# Tuning a minibinder against a Verrucomicrobiota dihydrofolate reductase

The starting design was a 74-residue helical minibinder, modelled against dihydrofolate reductase from Verrucomicrobiota. All structures and binding outcomes described here came from computation, not experiment.

Target: MKAIVAIAENRIIGYRGGIPWKLPEDLRFFREITWGTTVIMGRKTYDSIGHPLPGRLNVVLTRKRFKAAGDGVLCFSDLKAAVRLCKQAEKKGGREVFVVGGACIYQALLPFCSEILITHVKGYDSLEGDTFFPPFEKEFSTKAFIRENRQMRIIRYLRGACQR

Starting binder: DPVEVLFKFGSAFQRGEEFSDEELRRYLERFVEAGLAEEAIEFLEAQAREGDEELRRAAREYAAFFRRELARRQ

The predicted pose of the binder on its target:
């Protein structure tokens, strides 16, 4: 299980239910990385996207049931049941699992993640945020550079010490 | 893709679709072939603990059906 997220300085992922940046290259990267995978998210993130992510199997954590269109969405209120399904889907179907937000879902599921793909957004250093990605650097101490442009830098963070 | 079959079943179930015994047997056969029969039952058992009363009742019935059918295969 992996997490994928775009963060500004101080781990900001949102403000007043929105994201102030528009990053076409990050959206392309997100689509490329998550295509053909299972994605797990909270209800607010699902509603913000506005539709099931195409080419992906969608798992939505919500206490209130809703009827999603199509055959690619499962809803759970039990986090353990959702994680168990996603892990078996990965093991038996060969589909990777990505945690795609929001803040509560990242916090709850980060203990199950082996790595985080982080887009570090540039140019929002004075941004005030009310929604944050959990602290991760102590647990995910190994870094691998992926790509960079004028607006962003993407880094893969891996669990564990790279010490001997 | 075997996991797509499980999502197709689960999505239809969560929309409130009803399944005949024949439809349930066909899905279970596909789950057995994919090695996902236990996962399908666990999904239904989770639905039986949560959600609205109508879906919970259907989930219990379908989980029991799958368990009974699996027992016959042994």

The binder's helix 1 lay across the target strands carrying Leu57, Val59 and Val73 to Cys75, and reached the loop around Asp71. Binder helix 3 ran past target Phe76 and along the helix bearing Arg84, Gln88 and Lys92. Each step modified the template, meaning the best design so far, and substitutions were carried forward only when the step improved on it.

## The strand edge and its neighbouring loops

Step 1, Gln14→Ala, was a large predicted loss. On binder helix 1, Gln14 had rested against target Cys75 and hydrogen-bonded to its backbone. The alanine variant could not be placed reliably, suggesting that a methyl group was too little to hold this strand edge.

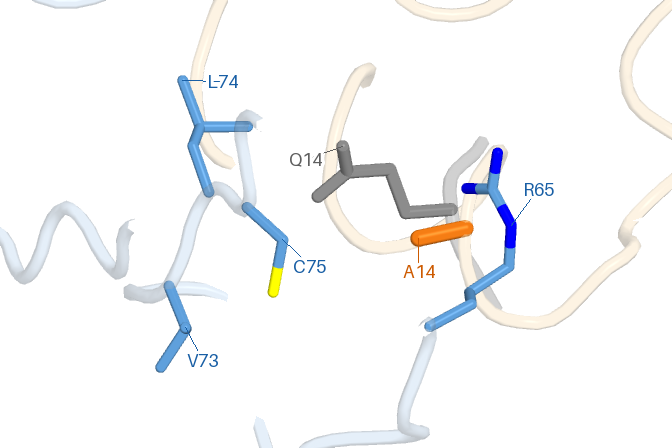
Gln14→Ala, with the old side chain in gray, the new one in orange, and target Arg65, Val73, Leu74 and Cys75 in blue. Throughout, dashed lines are the polar contacts of just the one model drawn; only those that persist from model to model count as bonds in the text.

In step 2, Phe43→Tyr + Arg49→Glu was predicted to bind worse. On helix 3, tyrosine kept the phenylalanine's contacts with target Leu74 and Phe76, but Glu49 lost the salt bridge to target Asp78. Either the charge reversal or a hydroxyl on a hydrophobic patch could have been responsible.

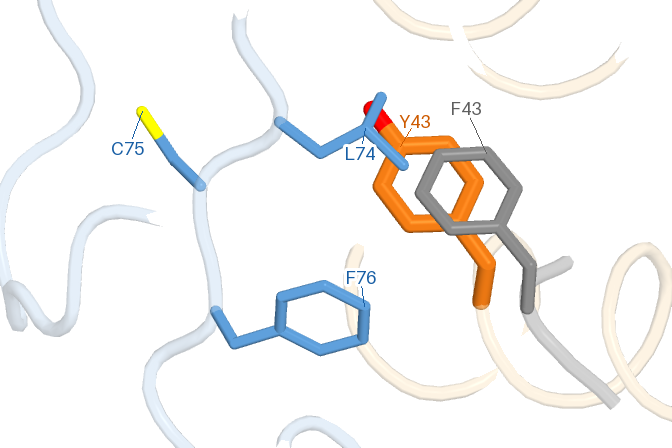
Phe43→Tyr beside target Leu74, Cys75 and Phe76.

Step 3, Gln14→Met + Glu50→Asp, was predicted to be harmless but no improvement. Methionine traded the backbone hydrogen bond for broader packing against target Phe66, Ala68, Leu74 and Cys75, while binder loop residue 50 kept its hydrogen bond to target Ser77. A long nonpolar side chain may therefore make up for the polar contact at position 14.

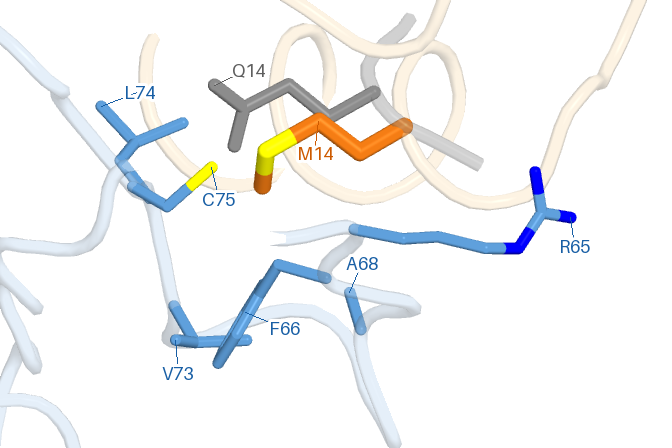
Gln14→Met among target Phe66, Ala68, Leu74 and Cys75.

The calculation disfavored step 4, Glu4→Tyr + Arg15→Gln. Helix 1 gave up the salt bridges from Glu4 to target Arg95 and from Arg15 to target Asp71, plus a hydrogen bond to the target's Gly70 backbone. The binder shifted, leaving its Tyr4 against target Leu57 and Leu74 and its Gln15 hardly engaged. Those polar contacts may have helped set the helix's position.

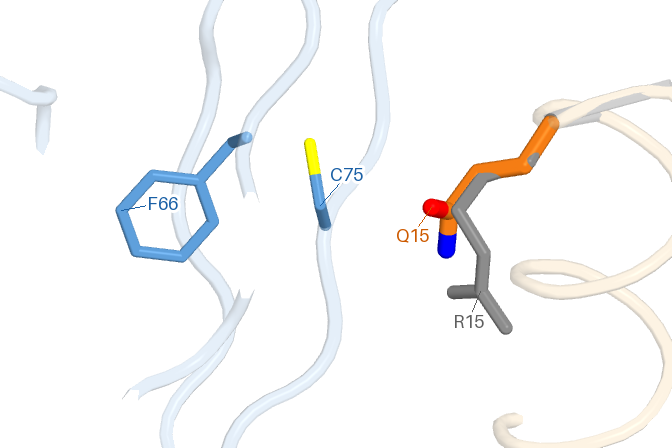
Arg15→Gln near target Phe66 and Cys75, with the old binder laid onto the new pose.

## Along helices 1 and 3

Step 5, Ser11→Pro + Glu42→Asp, was predicted to be very harmful. Binder Ser11 had hydrogen-bonded to the backbone of target Asp71 and Val73, whereas proline only leaned on Asp71. Binder Asp42 kept the salt bridge to target Arg84 but not the packing. Proline, which lacks a hydroxyl and disrupts helices, was the likelier cause, though it was not tested alone.

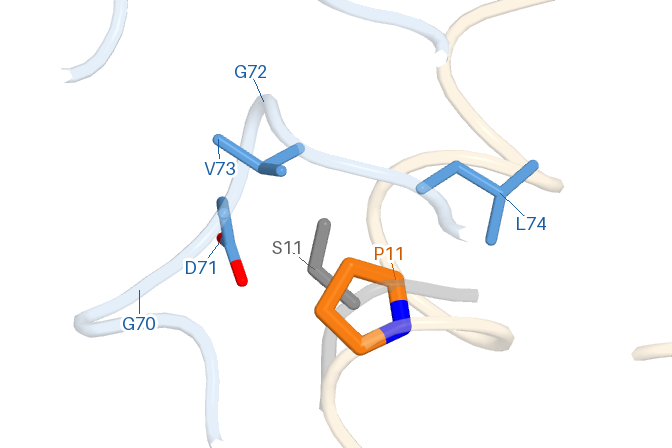
Ser11→Pro beside the target stretch from Gly70 to Leu74.

Gly35→Trp + Gln47→Leu, step 6, brought a large predicted loss. The binder's loop glycine had made a backbone hydrogen bond to target Lys92, which tryptophan replaced with packing. On helix 3, Leu47 could not keep glutamine's hydrogen bond to target Arg65, and the binder moved. Both lost bonds may have mattered, as may glycine's backbone freedom.

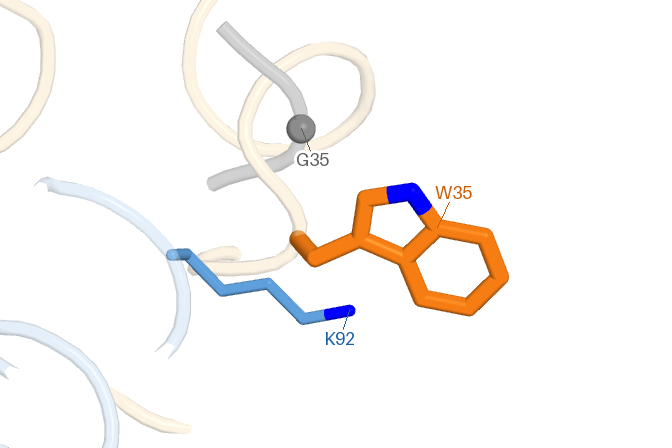
Gly35→Trp next to target Lys92.

Step 7, Glu4→Leu + Glu42→Pro, was strongly disfavored by the calculation. The glutamates had paired with target Arg95 and Arg84, respectively, and no dependable binding geometry emerged for the variant. A proline within helix 3 plausibly distorted the binder itself.

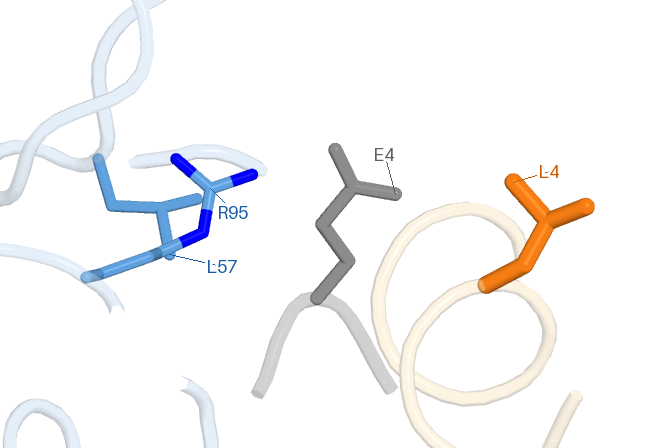
Glu4→Leu near target Leu57 and Arg95, with the variant laid onto the earlier design's pose.

Glu4→Gln alone, in step 8, left predicted binding about the same and was not kept. Glutamine still lay against target Leu57 but formed no salt bridge with Arg95, so the charge at binder position 4 appeared dispensable.

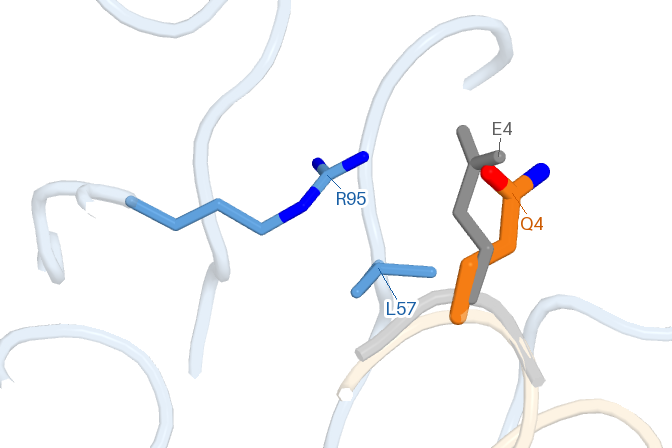
Glu4→Gln with target Leu57 and Arg95.

With Ser11→Leu in step 9, the design was predicted to bind much worse. Leucine touched target Gly72 and Val73 but could not make serine's hydrogen bonds, and binder Lys8 lost contact with target Asp71. This spot against the target backbone seemed to suit a small polar residue.

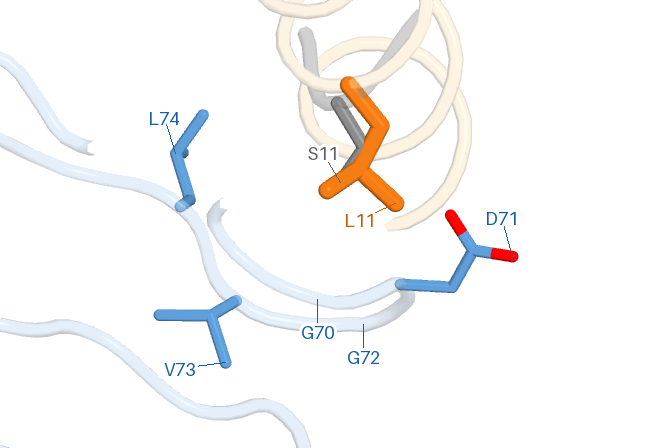
Ser11→Leu alongside target Asp71, Gly72 and Val73.

Step 10, Leu6→Ser, was also predicted to be very harmful. Binder Leu6 had sat against target Leu85, and the serine variant found no convincing placement. That contact had vanished without penalty in step 3, so the leucine may have mattered more for the binder's own hydrophobic packing.

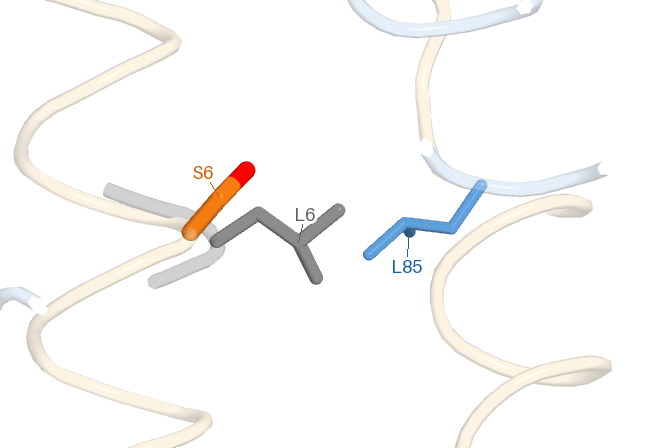
Leu6→Ser near target Leu85, with the variant laid onto the earlier design's pose.

## The target helix and the adjoining sheet

Step 11, Glu4→Ala + Leu36→Phe, was a predicted gain and became the template. Alanine only grazed target Leu57 and gave up the Arg95 salt bridge. On helix 3, Phe36 reached target Gln88 as well as Lys92, which leucine had already touched. An aromatic ring can cover the nonpolar stems of such long side chains, a plausible source of the gain, although neither substitution was isolated.

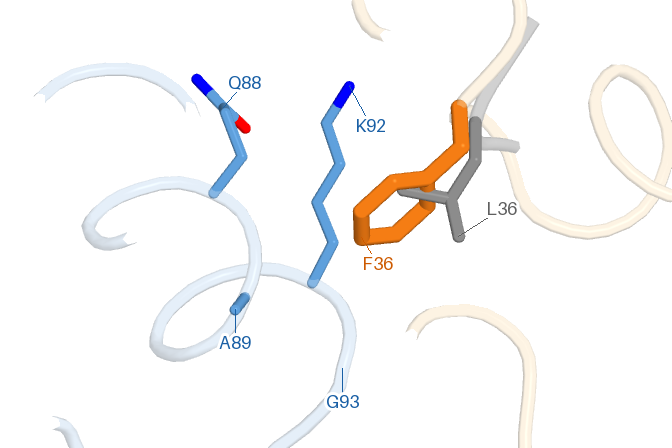
Leu36→Phe beside target Gln88, Ala89, Lys92 and Gly93.

In step 12, Arg15→Tyr was predicted to be harmful. Arginine's links to target Gly70 and Asp71 disappeared, and the binder settled differently, with tyrosine hydrogen-bonding to the backbone of target Thr62, Phe76 and Ser77. These new contacts did not compensate. Step 4 had also moved the binder, supporting the idea that its Arg15 held helix 1 in register.

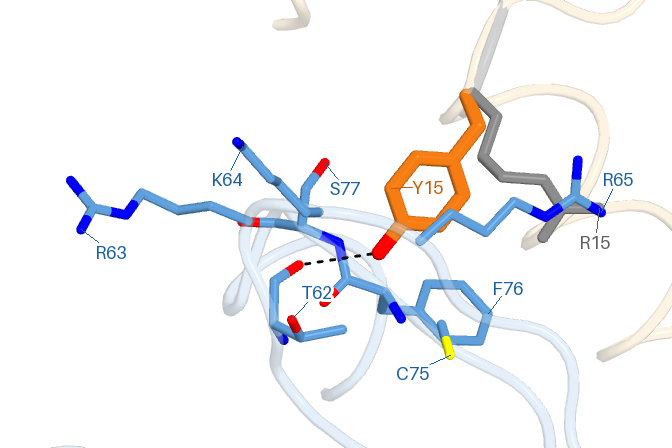
Arg15→Tyr near target Thr62, Arg65, Phe76 and Ser77, with the old binder laid onto the new pose.

A large predicted loss followed Phe7→Met + Glu42→Leu in step 13. Binder Phe7 had spread across the target's sheet, whereas methionine retained Leu57, Val73 and Leu74 but lost Asn58, Val59, Gly72 and Leu85. Binder Leu42 scarcely reached target Arg84, the former salt-bridge partner. Losing the broad ring probably mattered, though the two effects could not be separated.

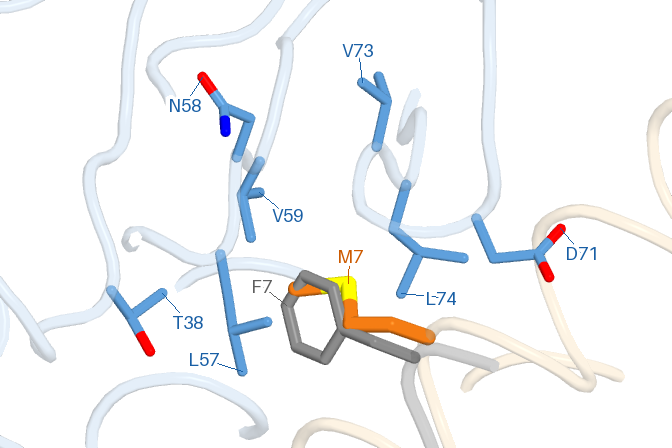
Phe7→Met over target Leu57, Asn58, Val59, Val73 and Leu74.

Step 14, Ala46→Ile, was predicted to be helpful and was carried forward. From helix 3, alanine had only brushed target Ala81, while isoleucine made firm contact with both Ala81 and Phe76. Target Leu85 also exchanged its helix 1 partners for binder Glu39 and Glu42. The larger side chain apparently filled spare hydrophobic space between the target's strand and helix.

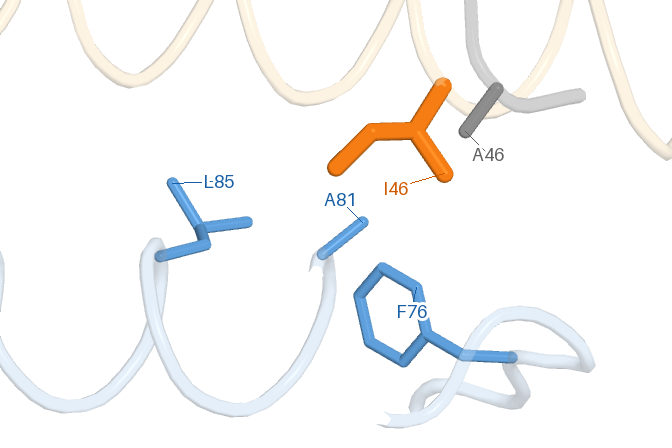
Ala46→Ile with target Phe76, Ala81 and Leu85.

## Around the rim of the interface

The calculation strongly disfavored step 15, Ser11→Val + Gln14→Val. In the template, these residues hydrogen-bonded to the backbone of target Asp71 and Cys75, respectively. Valine's side chain could make neither bond, which may explain why the variant had no reliable docking position.

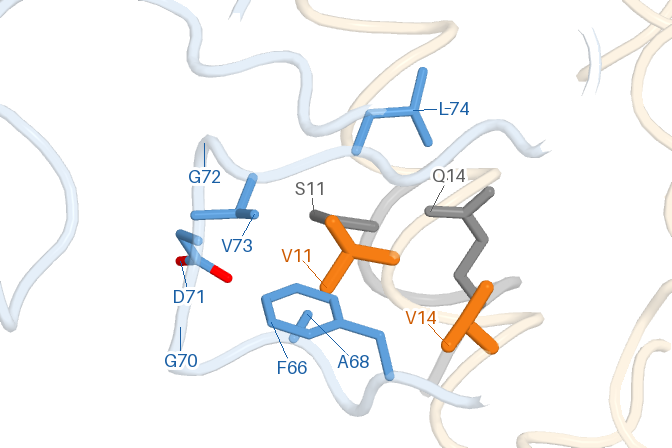
Ser11→Val + Gln14→Val near target Phe66, Ala68 and Gly70 to Leu74.

Leu55→Glu, step 16, was predicted to be harmless, with no gain, so the template stood. On helix 4, a glancing contact with target Arg65 became a salt bridge. Exposed ion pairs often yield little because water already solvates both charges well, and that may have applied here.

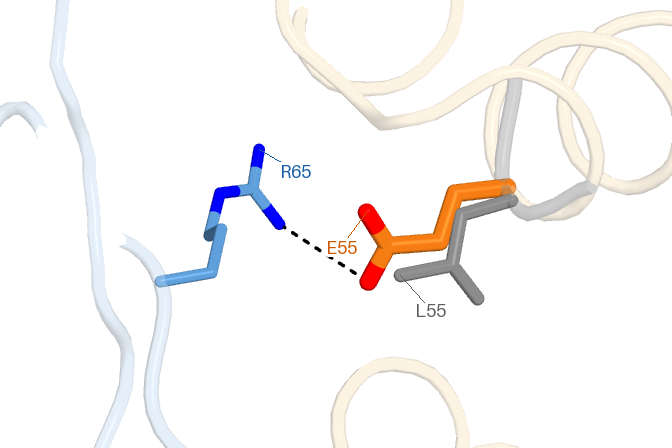
Leu55→Glu next to target Arg65.

Step 17, Gln14→Lys + Glu39→Gln, was predicted to bind far worse. Binder Gln14 had contacted target Leu74 and Cys75, while binder Glu39 had touched target Leu85 and paired with Lys92. The variant gave no trustworthy complex, so its contacts could not reveal the cause, but a positive charge near target Arg65 was one possibility.

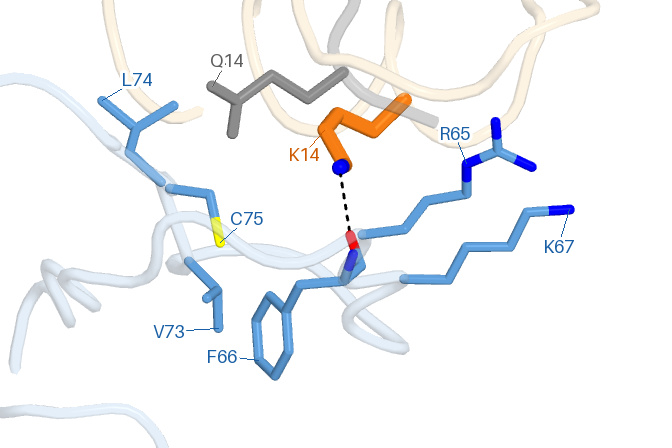
Gln14→Lys among target Arg65, Lys67, Leu74 and Cys75.

In step 18, Val3→Thr + Glu39→Val was favored by the calculation and was kept. On helix 1, threonine preserved valine's contacts with target Leu57 and Arg95 but not Ala89. Binder Val39 met target Gln88 in place of Leu85 and Lys92, and binder Phe7 regained target Val73. The hydrogen bond from binder Gly35 to target Lys92 and the salt bridge from binder Glu42 to target Arg84 both disappeared. These contacts did not clearly explain the gain.

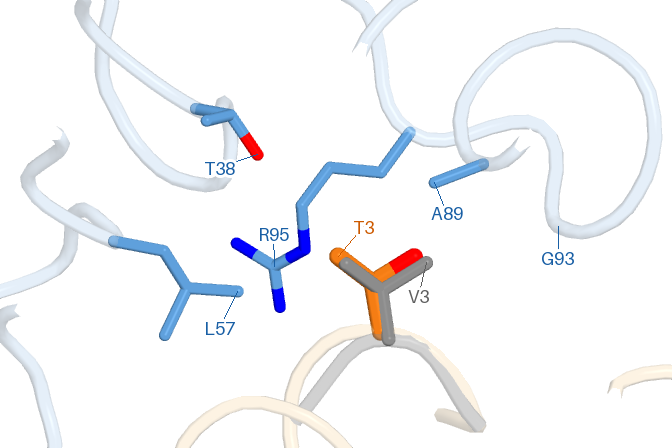
Val3→Thr near target Leu57, Ala89, Gly93 and Arg95.

## The interface as a whole

The best design came from step 18 and carried Val3→Thr + Glu4→Ala + Leu36→Phe + Glu39→Val + Ala46→Ile. It was predicted to bind far better than the start, with a confidently modelled interface.

Final binder: DPTAVLFKFGSAFQRGEEFSDEELRRYLERFVEAGFAEVAIEFLEIQAREGDEELRRAAREYAAFFRRELARRQ

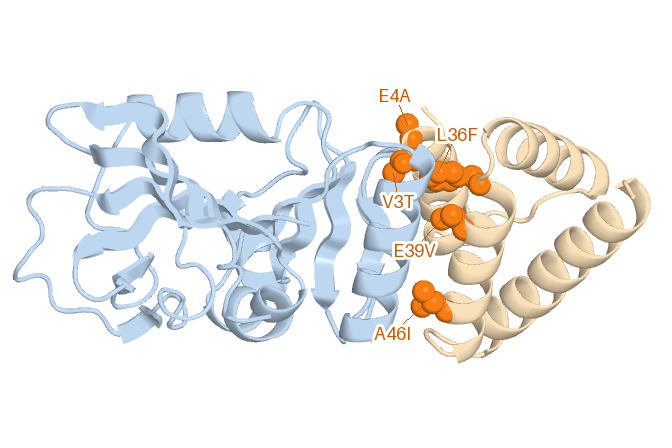
The final complex, with the target in pale blue, the binder in pale orange and the side chains that differ from the start as orange spheres.

The predictions favored a binder with broad hydrophobic coverage: Phe7 over the target's sheet, Phe43 on target Leu74 and Phe76, and Ile46 between target Phe76 and Ala81. Ile46 was the only gain traced to a single substitution. Binder Phe36 and Val39, along the target helix, each arrived in a favored pair.

On helix 1, the calculations preferred a hydrophobic Leu6, an Arg15 paired with target Asp71, and a long uncharged residue at position 14, either glutamine or apparently methionine. They also preferred serine at 11, perhaps partly for its size, since its hydrogen bonds were absent from the final model. Salt bridges from binder positions 4, 39 and 55 appeared optional. The predictions argued against proline within the helices, bulk at 11, a short side chain at 14, and trading Arg15 for contacts that moved the binder.